# Mutations in a minibinder against RNA polymerase sigma 70

The target is RNA polymerase sigma 70 from Eubacteriales, possibly a single domain of it.

Target sequence: MENLIKKAKKGNEESFFELIEANKVALYKAAKSILNNDDDVADAMQETIISAYRNIKSLKDDSYFKTWLTKILINKCKDIMAKNKEVLILDNYKEEGYTQEFLSKFEIEDMLNSLSKEQKLVISLYYISQFNTREISEILKESEGTIKSRLSRARNKLRKNTQIIREV

Starting minibinder sequence: MRRSFREFFRSPFFNAILLARMSGDDELLEELRRAYREYLRNPDDPELYRRLRRVARRVLERRAGKSGLGGLFYRRFEESEAEYEEEQ

Here is the predicted structure of the unmutated complex.
């Protein structure tokens, strides 16, 4: 990873996109926890990649690449949310999802949607992106205690909701 | 069905959309995004998938000689085309 970062900072485009490929799933999961549809997620990811491509030479500490990239993503997601402020989630996935044999899938989506956006985000950053709580604290600019508490509450809610609908 | 929505970010189509955005070719970008949305609504329709791949190929071909990114993404798309045609 750090060898790719050094090459990408020197202008090697293939190295840059190998870095992006290694992080695409983590970026997707983080954006999906904030944004309501895949078009917005794709927009946020693509704006993130473009911004990172243009600014990677300004990255001072190569060991922070993953954190730095994730901060860009979060900011792009916030920009999209600000444009969509007061627009409710009219996710056609929800309507499309339960028109057939989707009832158990719909209940699982309700479980995931019962988490706040902040809870979904910390779950994704911790389990998918594999950041520790100090790193998440830096990314979100919130105290590490707040991050730990939010993770605990999110895990408990998921456990209870899974138990509630496991019989279905 | 739920997994097919997730797999977009792992496909060569994401790369094609990214290059179209970077190039500023808004007409191709919107054509590609429209083809992708139509595919997602009916993912079992092979004509929609073929249309999506055709638009994506056009984007990648236009950009293949413009930068190393275009060349990289075009090679990756060609490899996925070979795999797709073997399975047909």

All structures and changes in binding described here are computed predictions, not laboratory measurements.

1. F9R/L18F is predicted to be damaging relative to the starting design. The mutations put a positive charge in place of a ring in binder helix 1 and enlarge a hydrophobic side chain in helix 2. Neither design has a reliable position on the target, so contacts cannot explain the decline, and the starting design is kept.

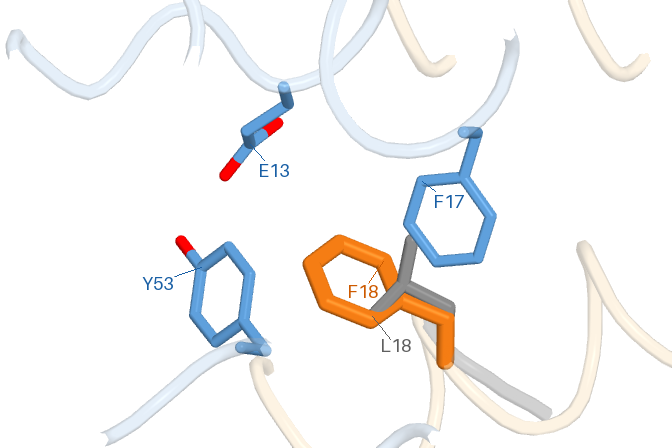
L18F near target E13, F17 and Y53, with the old binder overlaid on the new pose (old side chain gray, new one orange, target residues blue). The close-ups each come from a single predicted structure, whose polar contacts are dashed; the discussion ignores those that don't recur across predictions.

2. R2Q leaves predicted affinity about the same. It removes a positive charge from the binder's N-terminal loop, but the placement on the target remains uncertain. The mutation is not retained.

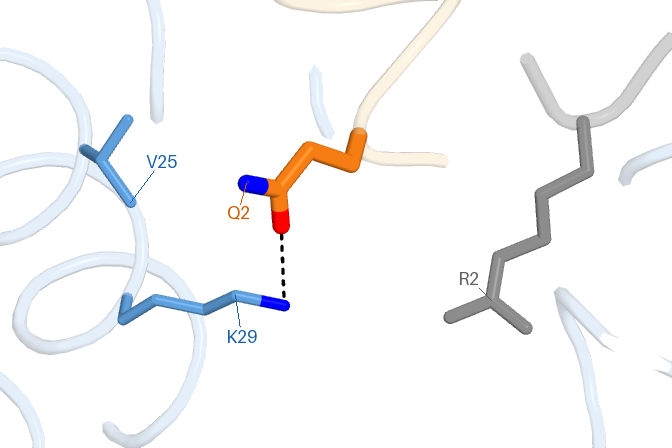
R2Q near target V25 and K29, with the old binder overlaid on the new pose.

3. With R10N, predicted affinity increases, and this variant becomes the best design so far. A short, neutral side chain replaces arginine in helix 1, and the binder now adopts a defined pose. N10 only grazes target E21, so its own contact does little to explain the gain. The benefit may come from removing the arginine's bulk or charge.

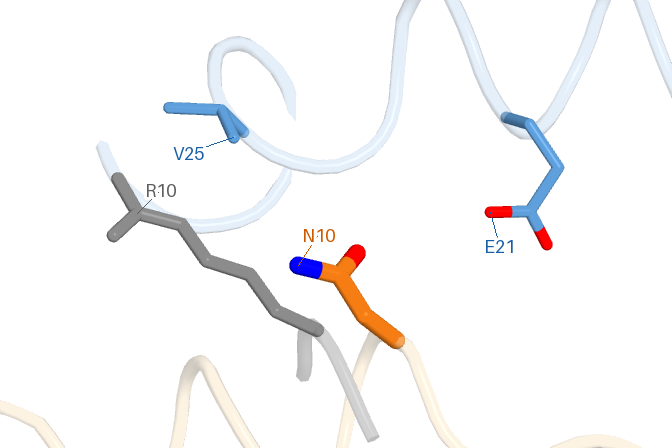
R10N with target E21 and V25.

4. R6W/L40N/L72Y scores about level with the R10N design and is set aside. In helix 1, binder R6 lies near the like charge of target K29, whereas W6 rests against target K24, V25 and Y28. Position 40 in helix 3 has no consistent contact in either form, and Y72 in helix 5 meets target E14 and F17 just as leucine does. Although the tryptophan looks better suited to its surroundings, the combination brings no net gain.

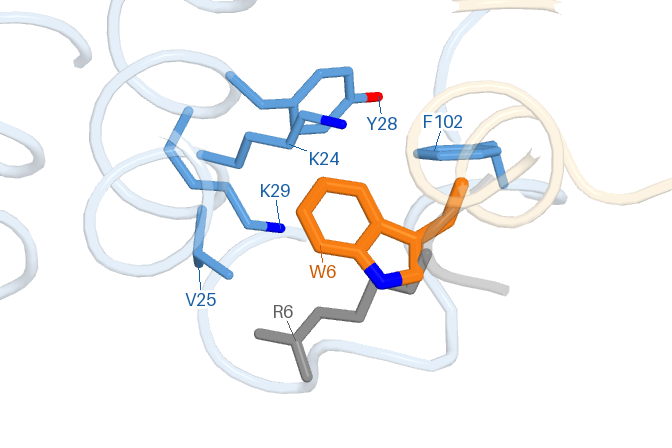
R6W with target K24, V25, Y28, K29 and F102.

5. L18Y is expected to be a much weaker binder than the best design so far and is discarded. Binder L18 in helix 2 sits against target I49 and I50, and with tyrosine there the model no longer settles on a pose. A large ring with a polar hydroxyl probably fits poorly against these aliphatic side chains. The decline in step 1 is consistent with a size limit here, although L18F is not tested alone.

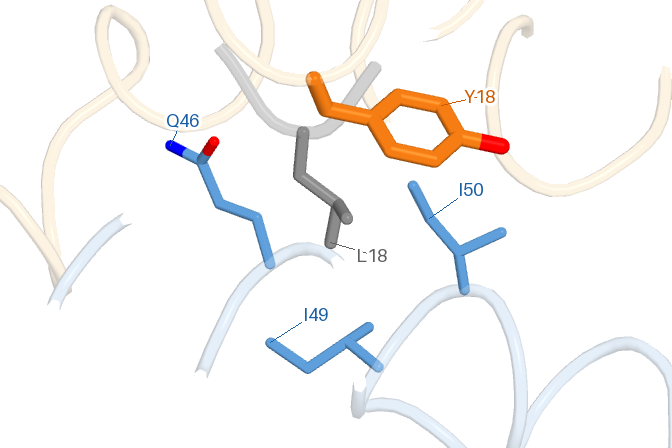
L18Y with target Q46, I49 and I50.

6. F13Y/I17G produces a large increase in predicted affinity and is carried forward. Both positions are in helix 2. Binder F13 has no persistent target contact, but Y13 lies against target A42 and hydrogen-bonds to D43, a good partner for a hydroxyl. Position 17 only brushes target Q46 before and after, though glycine may leave room for a closer approach.

The pose also shifts. Binder F8 gains packing against target Y28, D38 and V41, while binder F5 leaves D38 and binder F9 loses a backbone hydrogen bond to target K24. The like-charge pairing of binder R6 with target K29 disappears. The gain cannot be assigned to either mutation alone.

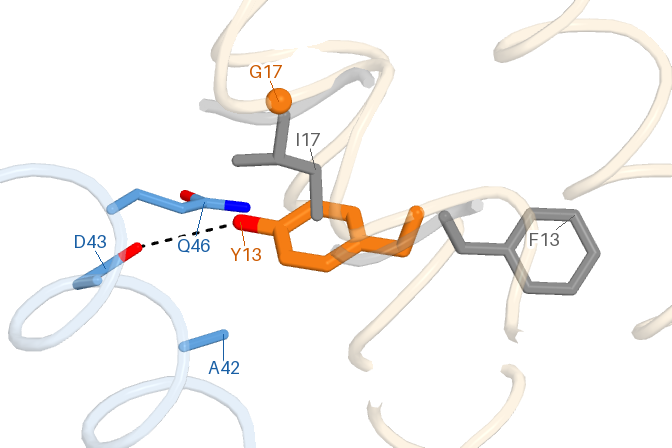
F13Y/I17G with target A42, D43 and Q46, with the old binder overlaid on the new pose.

7. N15D/R33K is predicted to be tolerated, with no clear gain, and is not adopted. In helix 2, binder position 15 loses only a marginal contact with target F17. In helix 3, K33 preserves the salt bridge that R33 makes with target D43, as suits an exchange between positive side chains.

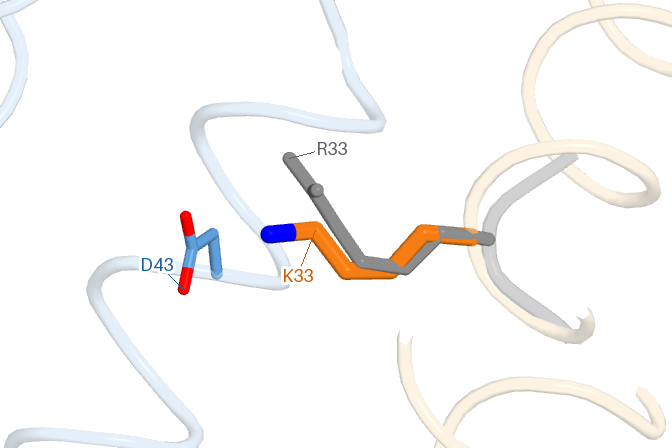
R33K with target D43.

8. R21E scores far below the best design so far and is rejected. From helix 2, binder R21 forms salt bridges with target D43 and E47, hydrogen-bonds to Q46, and lies along Q46, E47 and I50. With glutamate, no reliable pose remains. The likely cause is that a shorter, negative side chain gives up these interactions and is repelled by the acidic patch.

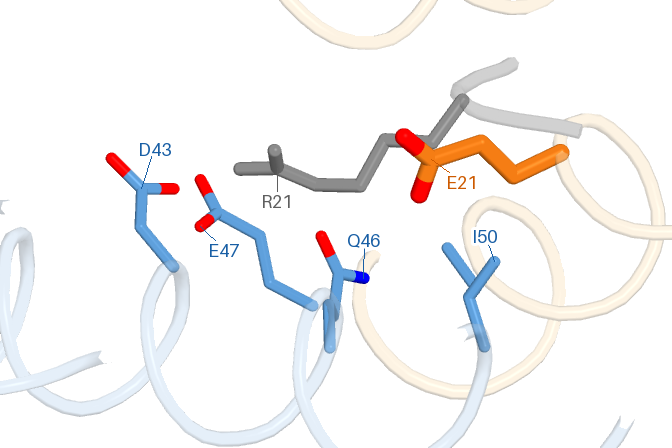
R21E with target D43, Q46, E47 and I50.

9. R3E/L72I/F73Y is computed to be favorable and joins R10N/F13Y/I17G in the best design so far. Position 3, in the N-terminal loop, makes no lasting target contact with either charge. In helix 5, I72 extends the leucine's contact with target F17 to E13 and E14, and Y73 keeps F17 while also reaching target I49.

Elsewhere, binder Y13 gains a backbone hydrogen bond with target Q46 and binder L69 meets target F16, while binder R76 loses its salt bridge to target E21. Broader packing by helix 5 plausibly accounts for the improvement, but the mutations are not tested separately.

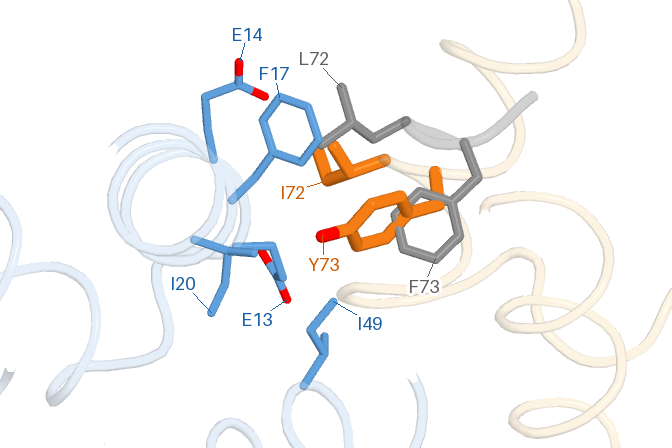
L72I/F73Y with target E13, E14, F17, I20 and I49.

10. F14V sharply decreases predicted affinity and is dropped. The ring of binder F14, in helix 2, covers target A42, M45, Q46 and I49. Valine retains only the backbone hydrogen bond with Q46, so it appears too small to fill this largely hydrophobic site.

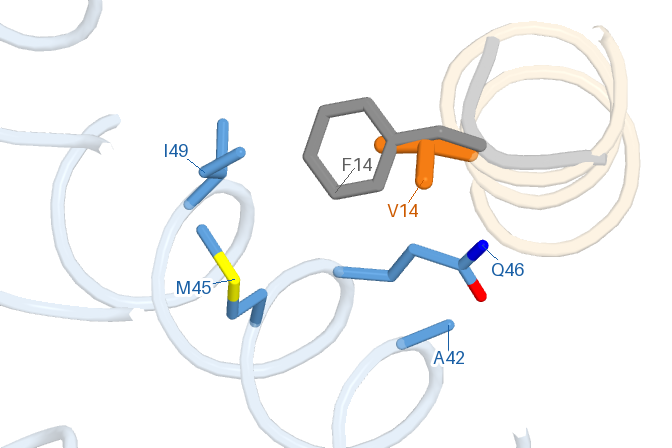
F14V with target A42, M45, Q46 and I49.

11. L18V is predicted to be damaging, and leucine stays. The shorter binder side chain still touches target Q46 and I49 but no longer reaches I50. A new backbone hydrogen bond between binder L69 and target E13 does not make up the difference. Together with step 5, this suggests that leucine is close to the best size for the site.

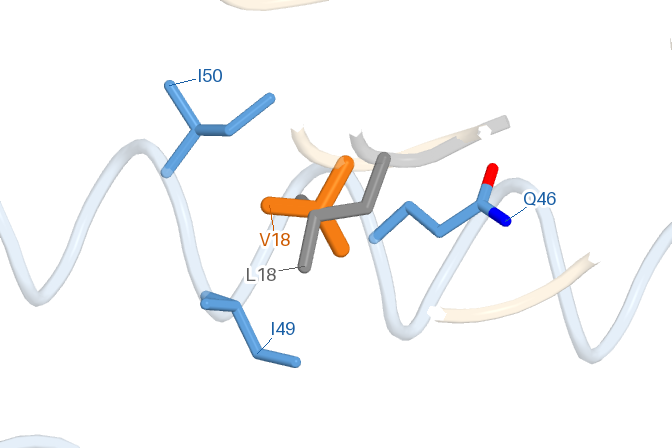
L18V with target Q46, I49 and I50.

12. P12Y/F14V is expected to bind far more weakly than the best design so far and is not kept. Position 12 in helix 2 has no stable target contact as proline or tyrosine, and V14 retains only target A42. Binder F8 loses target D38, and binder F9 loses target K24 and M45. Hydrogen bonds appear from binder N15 to target K24 and from the backbone of binder G68 to target E13. Since F14V alone causes a large drop in step 10, the missing ring is probably the main cause.

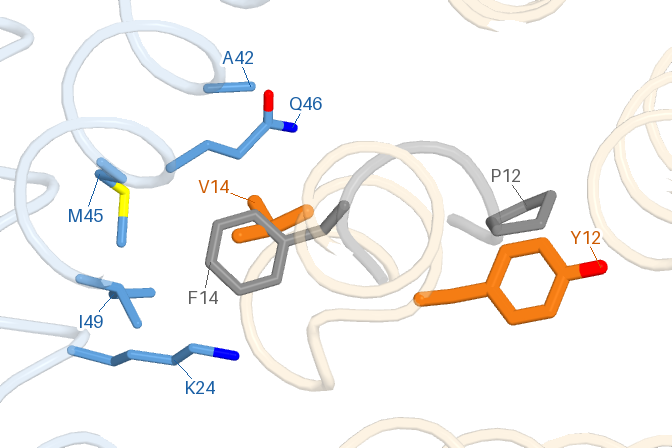
P12Y/F14V with target K24, A42, M45, Q46 and I49.

13. R33K/A82E makes little difference to predicted affinity, so the best design so far stands. This time binder K33 makes only a glancing contact with target D43, and binder Y13 loses its backbone hydrogen bond with target Q46. Position 82 in helix 5 has no regular target contact in either form. The salt bridge from position 33 therefore seems less important than the interactions of R21.

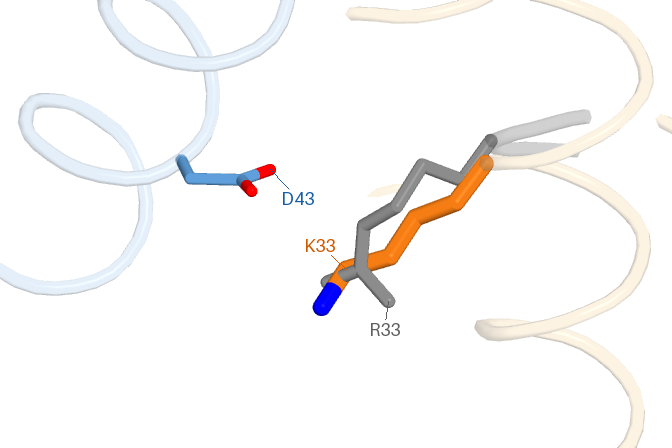
R33K with target D43.

14. A20S is computed to be neutral and is not carried forward. Neither alanine nor serine at this helix 2 position engages the target, which fits the outcome. Binder L69 again gains a backbone hydrogen bond with target E13, without evident benefit.

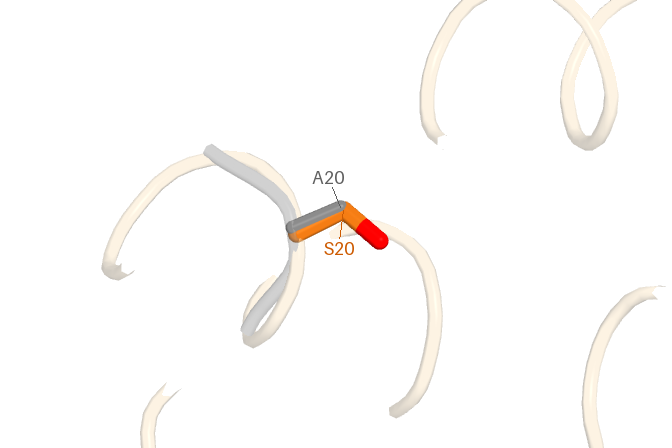
A20S, with no target residue close enough to be drawn.

15. F9I/L18V/R33K scores about the same as the best design so far and does not replace it. Binder I9 keeps the phenylalanine's packing against target K24, Y28 and M45 and adds a backbone hydrogen bond with K24. Binder K33 maintains the salt bridge to target D43, and V18 here reaches target I50 as well as Q46 and I49.

Binder F8 loses target D38, V41 and M45, while binder F14 and N15 gain contacts with target K24 and binder M22 meets target Y53. These adjustments, along with the retained I50 contact, may explain why valine is tolerated here but not in step 11.

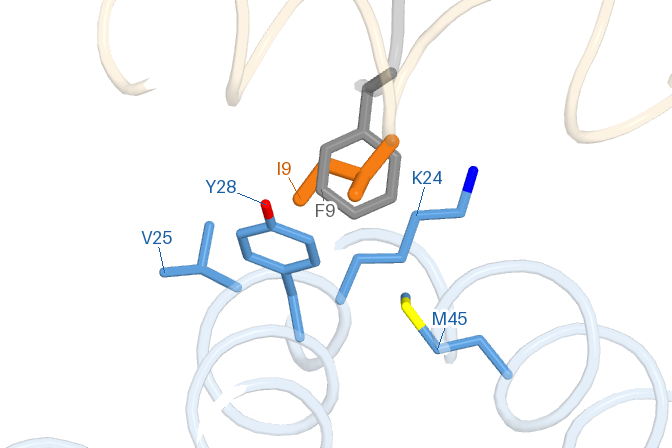
F9I with target K24, V25, Y28 and M45.

The best design overall comes from step 9 and carries R3E/R10N/F13Y/I17G/L72I/F73Y. It is predicted to be a much stronger binder than the starting design, with a confidently modelled interface.

Final sequence: MRESFREFFNSPYFNAGLLARMSGDDELLEELRRAYREYLRNPDDPELYRRLRRVARRVLERRAGKSGLGGIYYRRFEESEAEYEEEQ

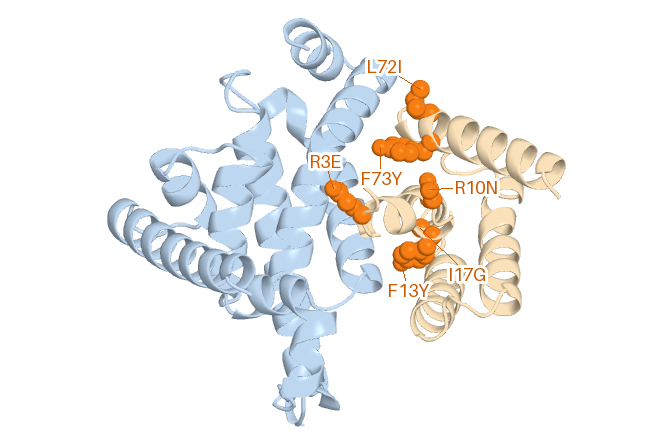
The final complex, with the target in pale blue, the binder in pale orange and side chains that differ from the start as orange spheres.

Against this helical target surface, the predictions favor hydrophobic packing beside a positively charged anchor. The clearest preferences lie in binder helix 2: a large hydrophobic side chain such as F14 over target A42, M45 and I49, a medium aliphatic one such as L18 against I49 and I50, and R21 facing D43 and E47. Y13, which hydrogen-bonds to target D43, is favored together with G17.

On one side, binder F5, F8 and F9 cover the patch around target V25, Y28, V41 and M45, and isoleucine is tolerated at position 9 in the combination tested. On the other, binder L69, I72 and Y73 cover target F16, F17, I49 and Y53. Position 10 does better as asparagine than as arginine, and position 33 accepts arginine or lysine. The predictions argue against a negative charge at binder position 21, a small side chain at 14, and a bulky ring at 18, where valine alone is also unfavorable.